Antibody Fv designs against a Thermoproteus PAE0736-like N-terminal domain-containing protein

The target, a PAE0736-like N-terminal domain-containing protein from Thermoproteus, had the sequence: MAVILATTIGGKEAAIARDLCDCLYGQGDTAVVCEPISPGVFYAKFSDKSVLDRCLSMKYFKAMIKRVELYDGVSDSAPSQGYSRARRVGKYIFIKF

The starting Fv, numbered sequentially along its heavy (H:) and light (L:) chains, was: VH: QVQLVQSGAEVKKPGSSVKVSCKASGGPPGKFGISWVRQAPGQGLEWMGWISTLRGKTNYAQKFQGRVIITADESSNTAYMELNSLKSEDTAVYYCAKFSIGFVKKGGKTVFEQTLIWGQGTMVTVSS VL: DIVLTQTPLSLPVSLGDQASISCRSSQSLLHSNGNNYLHWYLQKPGQSPKLLIYKASNRASGVPDRFSGSGSGTDFTLKISRVEAEDLGVYFCSQSLTVKQITFGAGTKLELK

The two are predicted to dock like this:
């Protein structure tokens, strides 16, 4: 599974995360996870990039989501090794190899 | 919240076909996946198939392969289930259902709630 | 196909009793993400099924805390700590490891003795 870190309008992150995961879920991704992290920030774990891109291309998501950053994983603890990039947001660490 | 509203009850003769509609309204402005499930009187729930309304892709239960056609109209947010070559054992209530994810607050935390939202059901009676 | 076997098929109770319903899956419902994709529904006569428990142990909104779900992998249990009249009906387990193929247990009828 892959992960996006997304930026929205502050106060809307929970609703937009729900709406994005509902789109992914309705397209057959039962393992999708979306969580708001902080004002204007949420993450989504997903299985199929092409499905994600189709969801994100909808007018609603284009208007509501400011930035999307792709990562390989998300963890609650620092990795010991093997990452080219790690970014902490709240209690989460986003990892890129 | 998403609501699923189905077409009305139908009485059909053996050998004919029925086409049941399911309109999604309310909730987020996204595309939907719709499942169809039936229940004969006094019996359990039987999954018939599913459509991705975003992709138009379908998947059918083996029992119904070749007799069921599930379609969707994106412009009206409506899915359809057509069952052909009807027999008396096809007498049942036919449901559409949608997976949905919602947020609720429990103990001050935002929690994802996964659910299957059901239409009201459509009674199809097949009799001579 | 994933087969769900519920036991018992009929569960007579008195009001105030504890009730326990089992659902066994022919394949593990534990996804690599750590979630079990097993759900519990209650259906009353003439009504659509209503969600009680999702992903094995999470109560849906508005569901009283006398309902609890447990289990992982292939074995799952729904418990009602004190049965009330409104709890009577048919309970179904359902799996959604993929939304493309959902299966249901045969149902357990919770009824008065």
């Amino acid at each position: 599974m892959a992960v996006i870190l997304a930026t929205t309008i502050g106060g809307k992150e929970a609703a937009i995360a729900r709406d994005l995961c509902d789109c992914l879920y309705g397209q057959g991704d039962t393992a999708v996870v979306c969580e708001p992290i902080s004002p204007g920030v949420f993450y989504a774990k997903f299985s199929d990039k092409s499905v994600l891109d189709r969801c994100l291309s909808m007018k609603y998501f284009k208007a509501m989501i400011k930035r999307v950053e792709l990562y390989d994983g998300v963890s609650d603890s620092a990795p010991s090794q093997g990452y080219s990039r790690a970014r902490r947001v709240g209690k989460y660490i986003f990892i890129k190899f | 919240q998403v609501q699923l509203v189905q077409s009305g009850a139908e009485v059909k003769k053996p050998g004919s076909s029925v086409k049941v509609s399911c309109k999604a309204s309310g909730g987020p402005p996204g595309k939907f996946g719709i499942s169809w499930v039936r229940q004969a009187p006094g019996q359990g729930l039987e999954w018939m198939g599913w459509i991705s309304t975003l992709r138009g892709k379908t998947n059918y239960a083996q029992k119904f392969q070749g007799r069921v056609i599930i379609t969707a109209d994106e412009s009206s947010n409506t899915a359809y289930m057509e069952l052909n070559s009807l027999k008396s054992e096809d007498t049942a209530v036919y449901y559409c259902a949608k997976f949905s994810i919602g947020f609720v607050k429990k103990g001050g935390k935002t929690v994802f709630e996964q659910t299957l939202i059901w239409g009201q059901g459509t009674m199809v009676t097949v009799s001579s | 196909d994933i087969v769900l076997t519920q036991t018992p098929l009929s569960l007579p109770v008195s009001l105030g009793d504890q009730a326990s319903i089992s659902c066994r899956s022919s394949q593990s419902l534990l996804h690599s993400n750590g979630n079990n994709y097993l759900h519990w529904y209650l259906q009353k006569p003439g009504q659509s099924p209503k969600l009680l428990i999702y992903k094995a142990s999470n109560r849906a909104s508005g569901v009283p805390d006398r309902f609890s779900g447990s289990g992982s992998g292939t074995d799952f249990t729904l418990k009602i700590s004190r049965v009330e009249a409104e709890d009577l009906g048919v309970y179904f387990c359902s799996q959604s490891l993929t939304v493309k193929q959902i299966t249901f247990g045969a149902g357990t009828k919770l009824e008065l003795k």

All structures and outcomes here were computed, and none was measured.

The first mutant combined H:Phe32→Leu in CDR-H1 with H:Gln114→Val in CDR-H3. Against the starting design, the initial incumbent, its predicted binding was inferior. H:Phe32 had only grazed Asp22, Gly26 and Gln27 (unprefixed residues are the target's), while H:Gln114 had rested against Tyr25 on the same helix. The mutant could not be placed reliably, so the cost of each smaller side chain remained unknown.

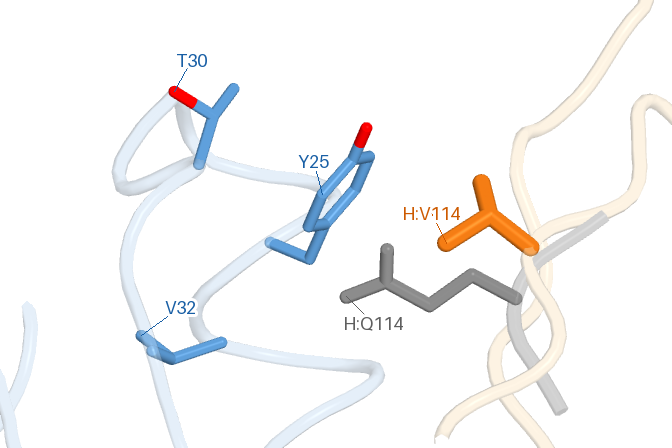
H:Gln114→Val near Tyr25, Thr30 and Val32, with the old side chain gray, the new one orange and target residues blue. Here and below, any dashes link polar atoms that lie close in one sampled model; the discussion ignores those that don't recur across predictions.

With H:Phe112→Trp in CDR-H3 and L:Asn33→Ile in CDR-L1, the binder was predicted to underperform the incumbent by a wide margin. H:Phe112 had lain against the strand residues Cys34 and Glu35, and L:Asn33 had hydrogen-bonded to the Ala31 backbone. Isoleucine's side chain could not make that bond, and tryptophan may have been too bulky, but no dependable structure emerged to check either idea.

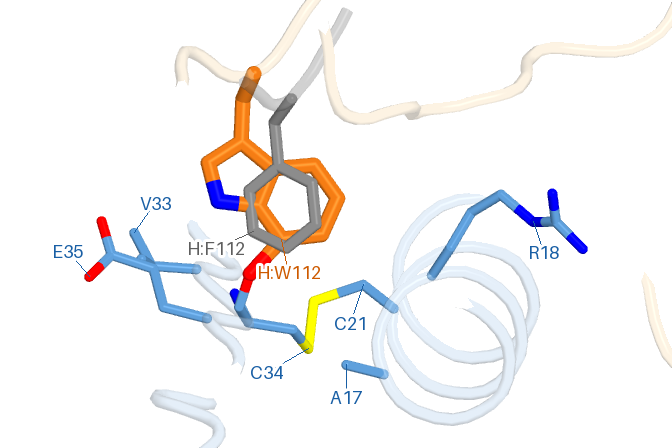
H:Phe112→Trp beside Ala17, Arg18, Cys21 and Val33 to Glu35.

By the model's reckoning, H:Pro29→Ile in CDR-H1 made a weaker binder than the incumbent. The proline had leaned on Tyr60, and the mutant's position on the target was uncertain. Since isoleucine is also hydrophobic, the proline's ring shape or its restraint of the loop probably mattered.

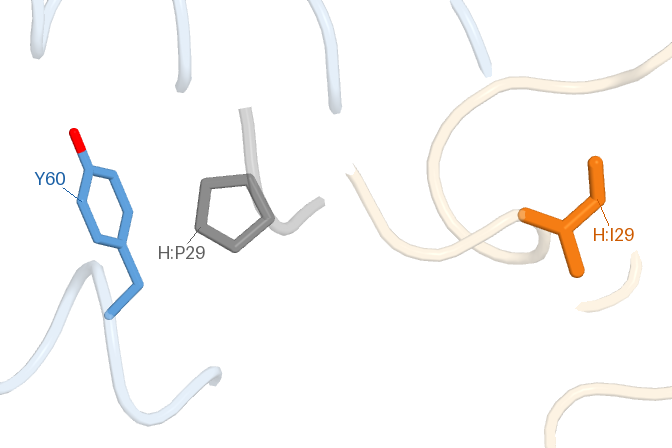
H:Pro29→Ile near Tyr60, with the mutant overlaid on the earlier design's pose.

Introducing H:Arg55→Leu in CDR-H2 and H:Gly102→Ser in CDR-H3 raised predicted binding greatly, and this mutant became the incumbent. H:Arg55 had held a positive charge close to the target's Arg54. The neutral leucine settled against Gln27, and neighbouring H:Leu54 gained a backbone hydrogen bond to Arg54. H:Gly102 had brushed Arg18, whereas the serine made no lasting contact. Relief of charge repulsion was the likelier explanation, though neither replacement was tested alone.

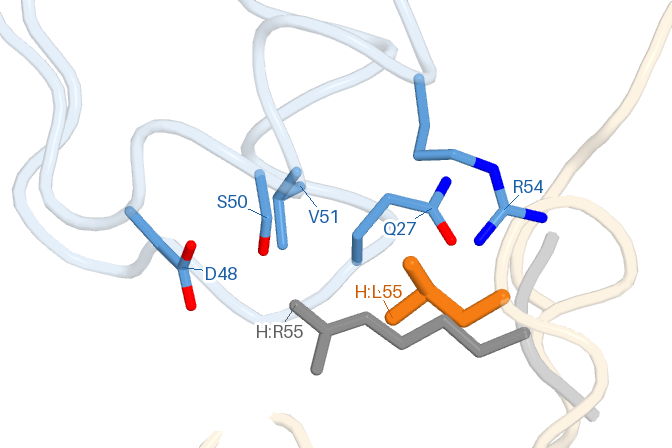
H:Arg55→Leu among Gln27, Asp48, Ser50, Val51 and Arg54.

The mutant with H:Ser52→Lys in CDR-H2 and H:Ser100→Ala in CDR-H3 was inferior to the incumbent in computed binding. H:Ser52 had hydrogen-bonded to Gln27, and the long lysine merely lay against it. H:Trp50 also lost Gln27, and L:Val99 lost Tyr25 and Thr30, despite new backbone bonds elsewhere. Alanine at H:100 stayed as marginal to Asp22 and Tyr25 as serine had been, so the lost bond at H:52 was the more visible suspect.

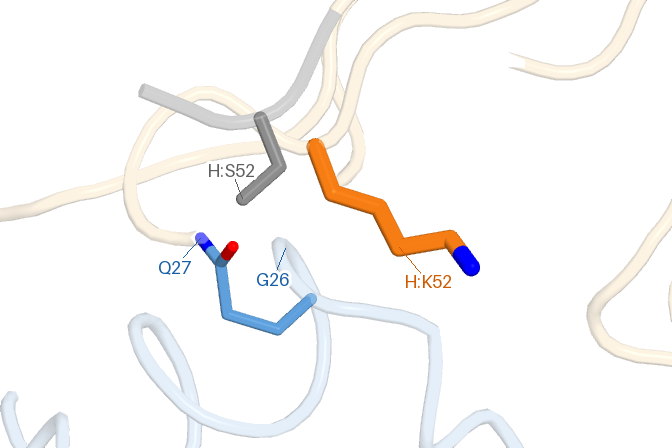
H:Ser52→Lys beside Gly26 and Gln27.

With H:Phe99→His and H:Phe103→Ile, both in CDR-H3, the binder appeared in the model to outbind the incumbent, and took its place. Histidine kept a flat ring against Tyr25 while adding polarity. At H:103, the contact moved from Ala14 to Arg18, which H:Ile101 now reached as well. Aliphatic side chains may have suited the hydrocarbon stem of that arginine, but the credit could not be divided between the replacements.

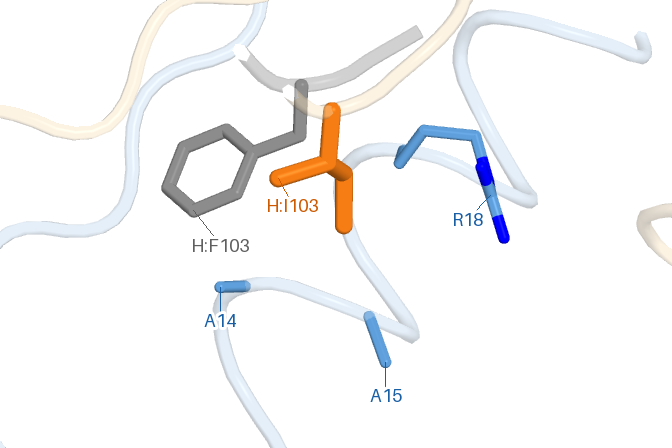
H:Phe103→Ile near Ala14, Ala15 and Arg18.

The model judged the H:Ser100→Thr, H:Ile101→Pro mutant a much weaker binder than the incumbent. H:Ile101 had spanned Arg18, Cys21, Asp22 and Tyr25 along the helix and made a backbone hydrogen bond to Asp22. Proline, which has no backbone NH to donate, lost the bond and touched only Arg18 and Asp22, while H:Ile103 came away from Arg18. Threonine, like serine, hardly met the target, so the proline was the more probable cause.

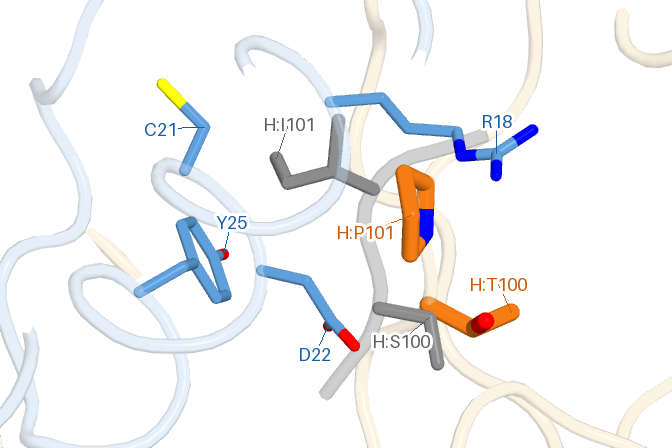
H:Ile101→Pro and H:Ser100→Thr facing Arg18, Cys21, Asp22 and Tyr25.

Introducing H:Ile103→Leu and H:Phe112→Asn left predicted binding about the same, and the incumbent stayed. Leucine kept Arg18 and added Ala17. By this stage H:Phe112 lay between helix and strand, against Ala14, Ala17, Arg18, Cys34 and Pro36. Asparagine gave up that broad surface for contact with Val33 and a hydrogen bond to the Cys34 backbone. New bonds from H:Trp50 to the Gly26 backbone and from H:Ser100 to Asp22 may have helped offset the loss.

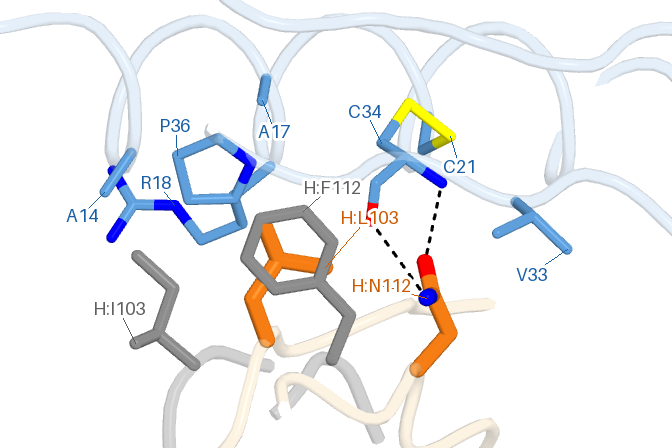
H:Phe112→Asn and H:Ile103→Leu near Ala14, Ala17, Arg18, Cys21, Val33, Cys34 and Pro36.

H:Ile103→Leu alone gave predicted binding indistinguishable from the incumbent's. Leucine retained the isoleucine's contact with Arg18 and also reached Ala14. The site seemed to accept either branched shape, and the extra contact brought no clear benefit.

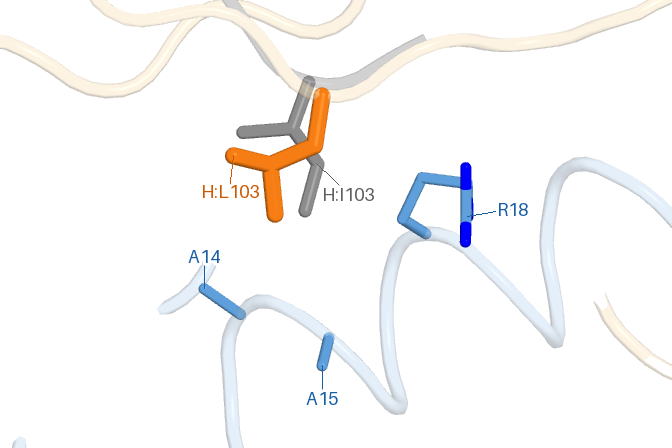
H:Ile103→Leu beside Ala14, Ala15 and Arg18.

With H:Phe112→Asn and L:Asn33→Asp, the binder was expected to match the incumbent. H:Asn112 again traded the ring's broad contacts for Val33 and a bond to the Cys34 backbone. L:Asn33 by now only skimmed Ala31, and aspartate sat more closely against it, while L:His31 lost that residue. The repeated result suggested that a polar bond to the strand could stand in for hydrophobic coverage.

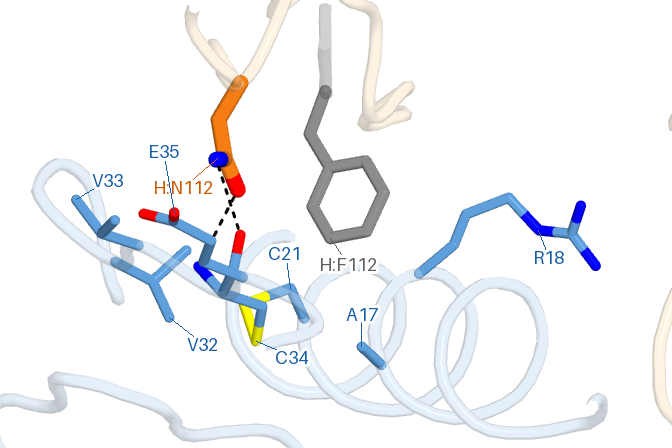
H:Phe112→Asn near Ala17, Arg18, Cys21 and Val32 to Glu35.

H:His99→Gln was, by the model's estimate, a weaker binder than the incumbent. Glutamine still lay against Tyr25, and hydrogen bonds appeared from H:Ser100 to Asp22 and from the L:Val99 backbone to Thr30. The contacts therefore did not explain the decline. A rigid ring may simply have fitted the tyrosine better than a flexible amide.

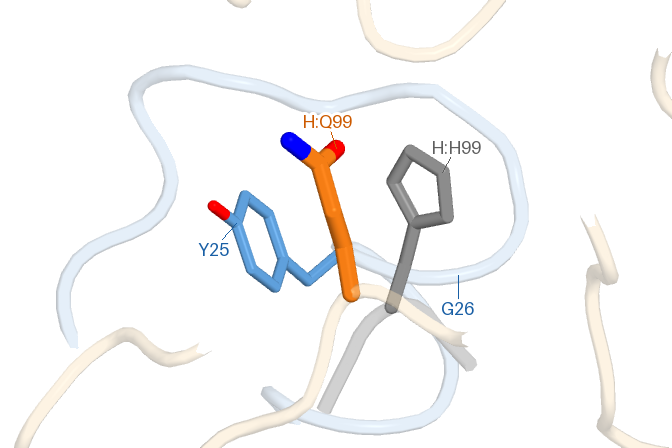
H:His99→Gln beside Tyr25 and Gly26.

Introducing H:Phe32→Tyr raised predicted binding, making this the new incumbent. The phenylalanine had been in faint contact with Gly26 and Gln27, and tyrosine added only a light touch on Asp22. The clearer changes were nearby: H:Pro29 reached Asp19, and H:Lys31 and H:Leu54 formed backbone hydrogen bonds to Gln27, although H:Leu55 lost Val51. The added hydroxyl probably acted indirectly, by adjusting how the loops sat on the helix.

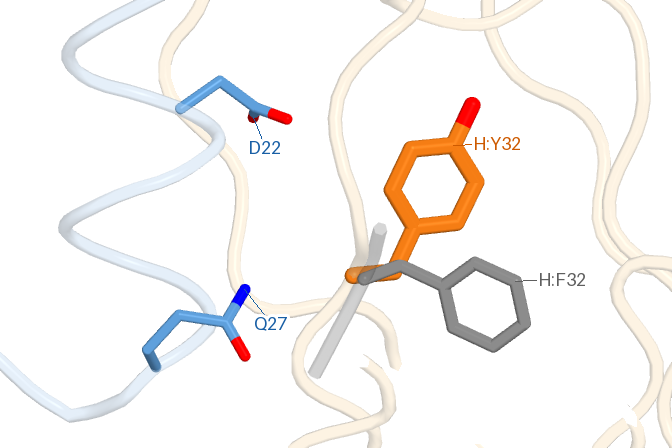
H:Phe32→Tyr near Asp22 and Gln27.

Compared with that incumbent, H:Tyr32→Arg was inferior in modelled binding. Arginine made no salt bridge to Asp22 and only grazed Gln27. Despite some gains elsewhere, H:Lys31 lost Met58, H:Trp50 lost Gly28, and H:Ser52 lay less snugly against Gln27. Like the earlier leucine mutant, this was consistent with an aromatic ring at H:32 supporting the surrounding loops.

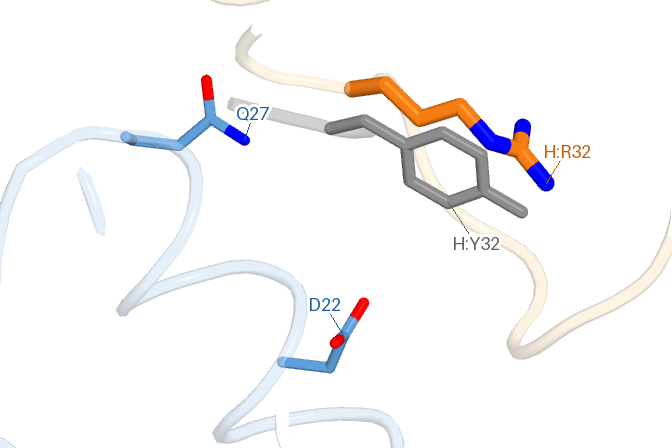
H:Tyr32→Arg near Asp22 and Gln27.

With H:Ser100→Phe, the binder was predicted to fall short of the incumbent. The serine had sat at the fringe of Asp22 and Tyr25, and the large ring only skimmed those residues and Arg18. New backbone bonds formed to Arg18 and Tyr25, but CDR-H1 suffered: H:Pro28 lost Asp22, H:Pro29 lost Asp19, and H:Lys31 lost its bond to Gln27. The bulk seemed to shift the binder without finding a pocket.

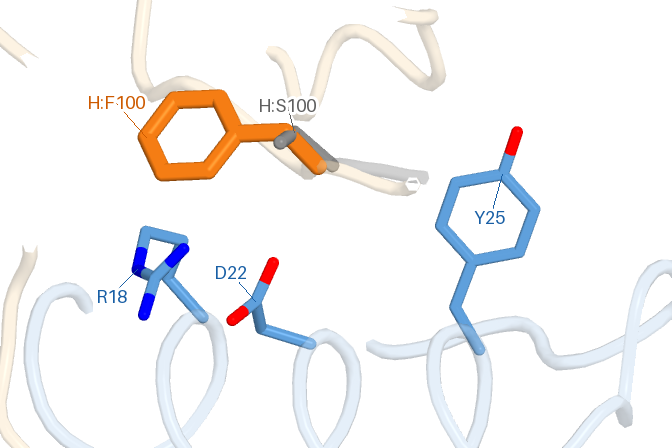
H:Ser100→Phe near Arg18, Asp22 and Tyr25.

In the model, H:Lys98→Phe with H:Phe112→Leu, both in CDR-H3, made a far weaker binder than the incumbent. The salt bridge from H:Lys98 to Asp22 vanished, and H:Leu112 touched only Val33, with neither the ring's coverage nor asparagine's hydrogen bond. H:Pro29 also lost Asp19 and Tyr60. A new salt bridge from H:Lys31 to Asp19 did not make up the deficit, to which either replacement could have contributed.

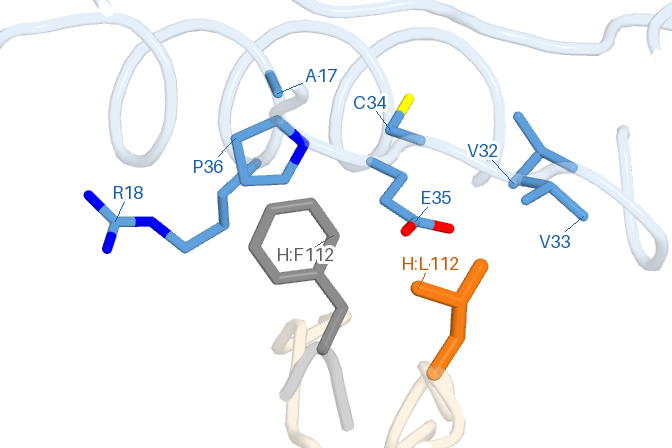
H:Phe112→Leu near Ala17, Arg18 and Val32 to Pro36.

Introducing H:Leu55→His and, in CDR-L3, L:Val99→Asn left computed binding essentially intact, with no change of incumbent. H:Leu55 had become peripheral, and the largely neutral histidine rested against Arg54. L:Val99 had touched Gly28, whereas asparagine also met Thr30 and hydrogen-bonded to both the backbone and side chain of Tyr25. Those gains may have been cancelled in CDR-H2, where H:Trp50 lost Gly28 and H:Leu54 lost its bond to Gln27.

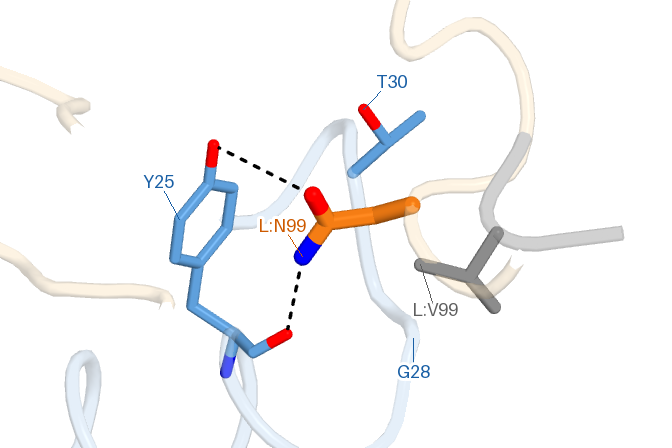
L:Val99→Asn among Tyr25, Gly28 and Thr30.

The H:Lys31→Arg mutant in CDR-H1 could not be distinguished from the incumbent in predicted binding. Both residues bonded to Gln27 through the backbone and lay against Met58. Either long, basic side chain apparently served.

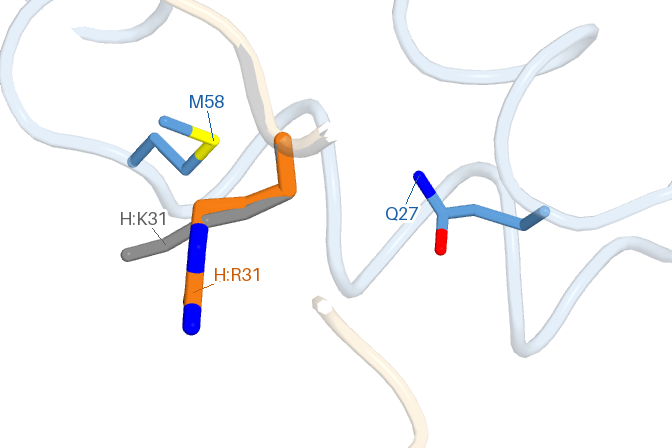
H:Lys31→Arg beside Gln27 and Met58.

With H:Ser100→Gly and H:Ile103→Met, the binder was expected to underperform the incumbent. Glycine remained at the margin of Asp22 and Tyr25, while methionine exchanged Arg18 for Ala14. L:Val99 gained contacts, but H:Pro29 lost Asp19, H:Trp50 lost Gly28, and H:Leu54 lost its bond to Gln27. A more flexible CDR-H3 or the loss of Arg18 could have been responsible.

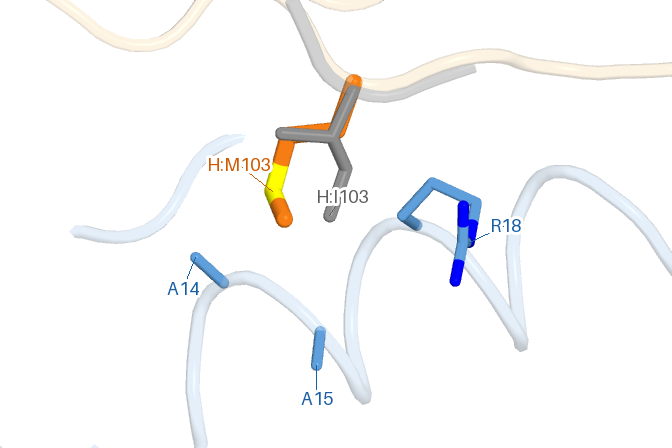
H:Ile103→Met near Ala14, Ala15 and Arg18.

The best design overall carried H:Phe32→Tyr, H:Arg55→Leu, H:Phe99→His, H:Gly102→Ser and H:Phe103→Ile, with the light chain unchanged. Its interface was modelled with confidence, and it was predicted to bind far better than the starting Fv.

Its sequence was: VH: QVQLVQSGAEVKKPGSSVKVSCKASGGPPGKYGISWVRQAPGQGLEWMGWISTLLGKTNYAQKFQGRVIITADESSNTAYMELNSLKSEDTAVYYCAKHSISIVKKGGKTVFEQTLIWGQGTMVTVSS VL: DIVLTQTPLSLPVSLGDQASISCRSSQSLLHSNGNNYLHWYLQKPGQSPKLLIYKASNRASGVPDRFSGSGSGTDFTLKISRVEAEDLGVYFCSQSLTVKQITFGAGTKLELK

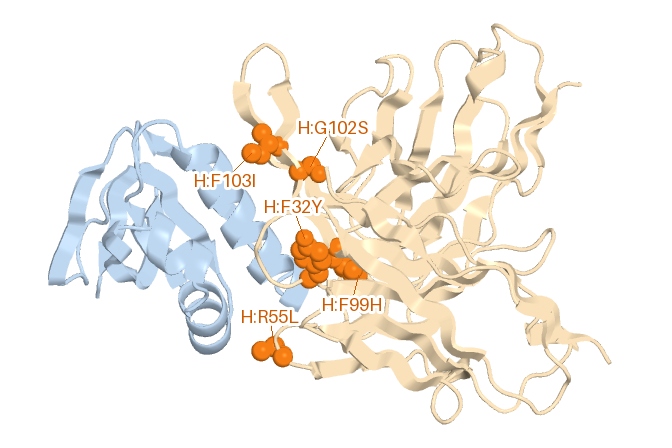
The final complex, with the target pale blue, the binder pale orange and the changed side chains shown as orange spheres.

The predictions favored an interface centred on the target helix from Arg18 to Gln27. In CDR-H3, that meant lysine at H:98 to pair with Asp22, a ring at H:99 against Tyr25, isoleucine at H:101 with its backbone free to bond to Asp22, and isoleucine or leucine at H:103 against Arg18. H:112 could either cover the neighbouring strand with phenylalanine or bond to it with asparagine. Around Gln27 and Arg54, the favored designs had a small hydrogen-bonding serine at H:52, leucine at H:54 and a neutral residue at H:55. CDR-H1 did best with proline at H:29 and tyrosine at H:32, while L:Tyr37 and L:Leu97 held Thr30 through hydrogen bonds.

The predictions argued against a positive charge facing Arg54, proline at H:101, loss of the Asp22 salt bridge, and tryptophan or leucine at H:112, although all of that evidence came from paired replacements. They also favored keeping H:Ser100, since every mutant that replaced it fared worse despite its slight contact with the target.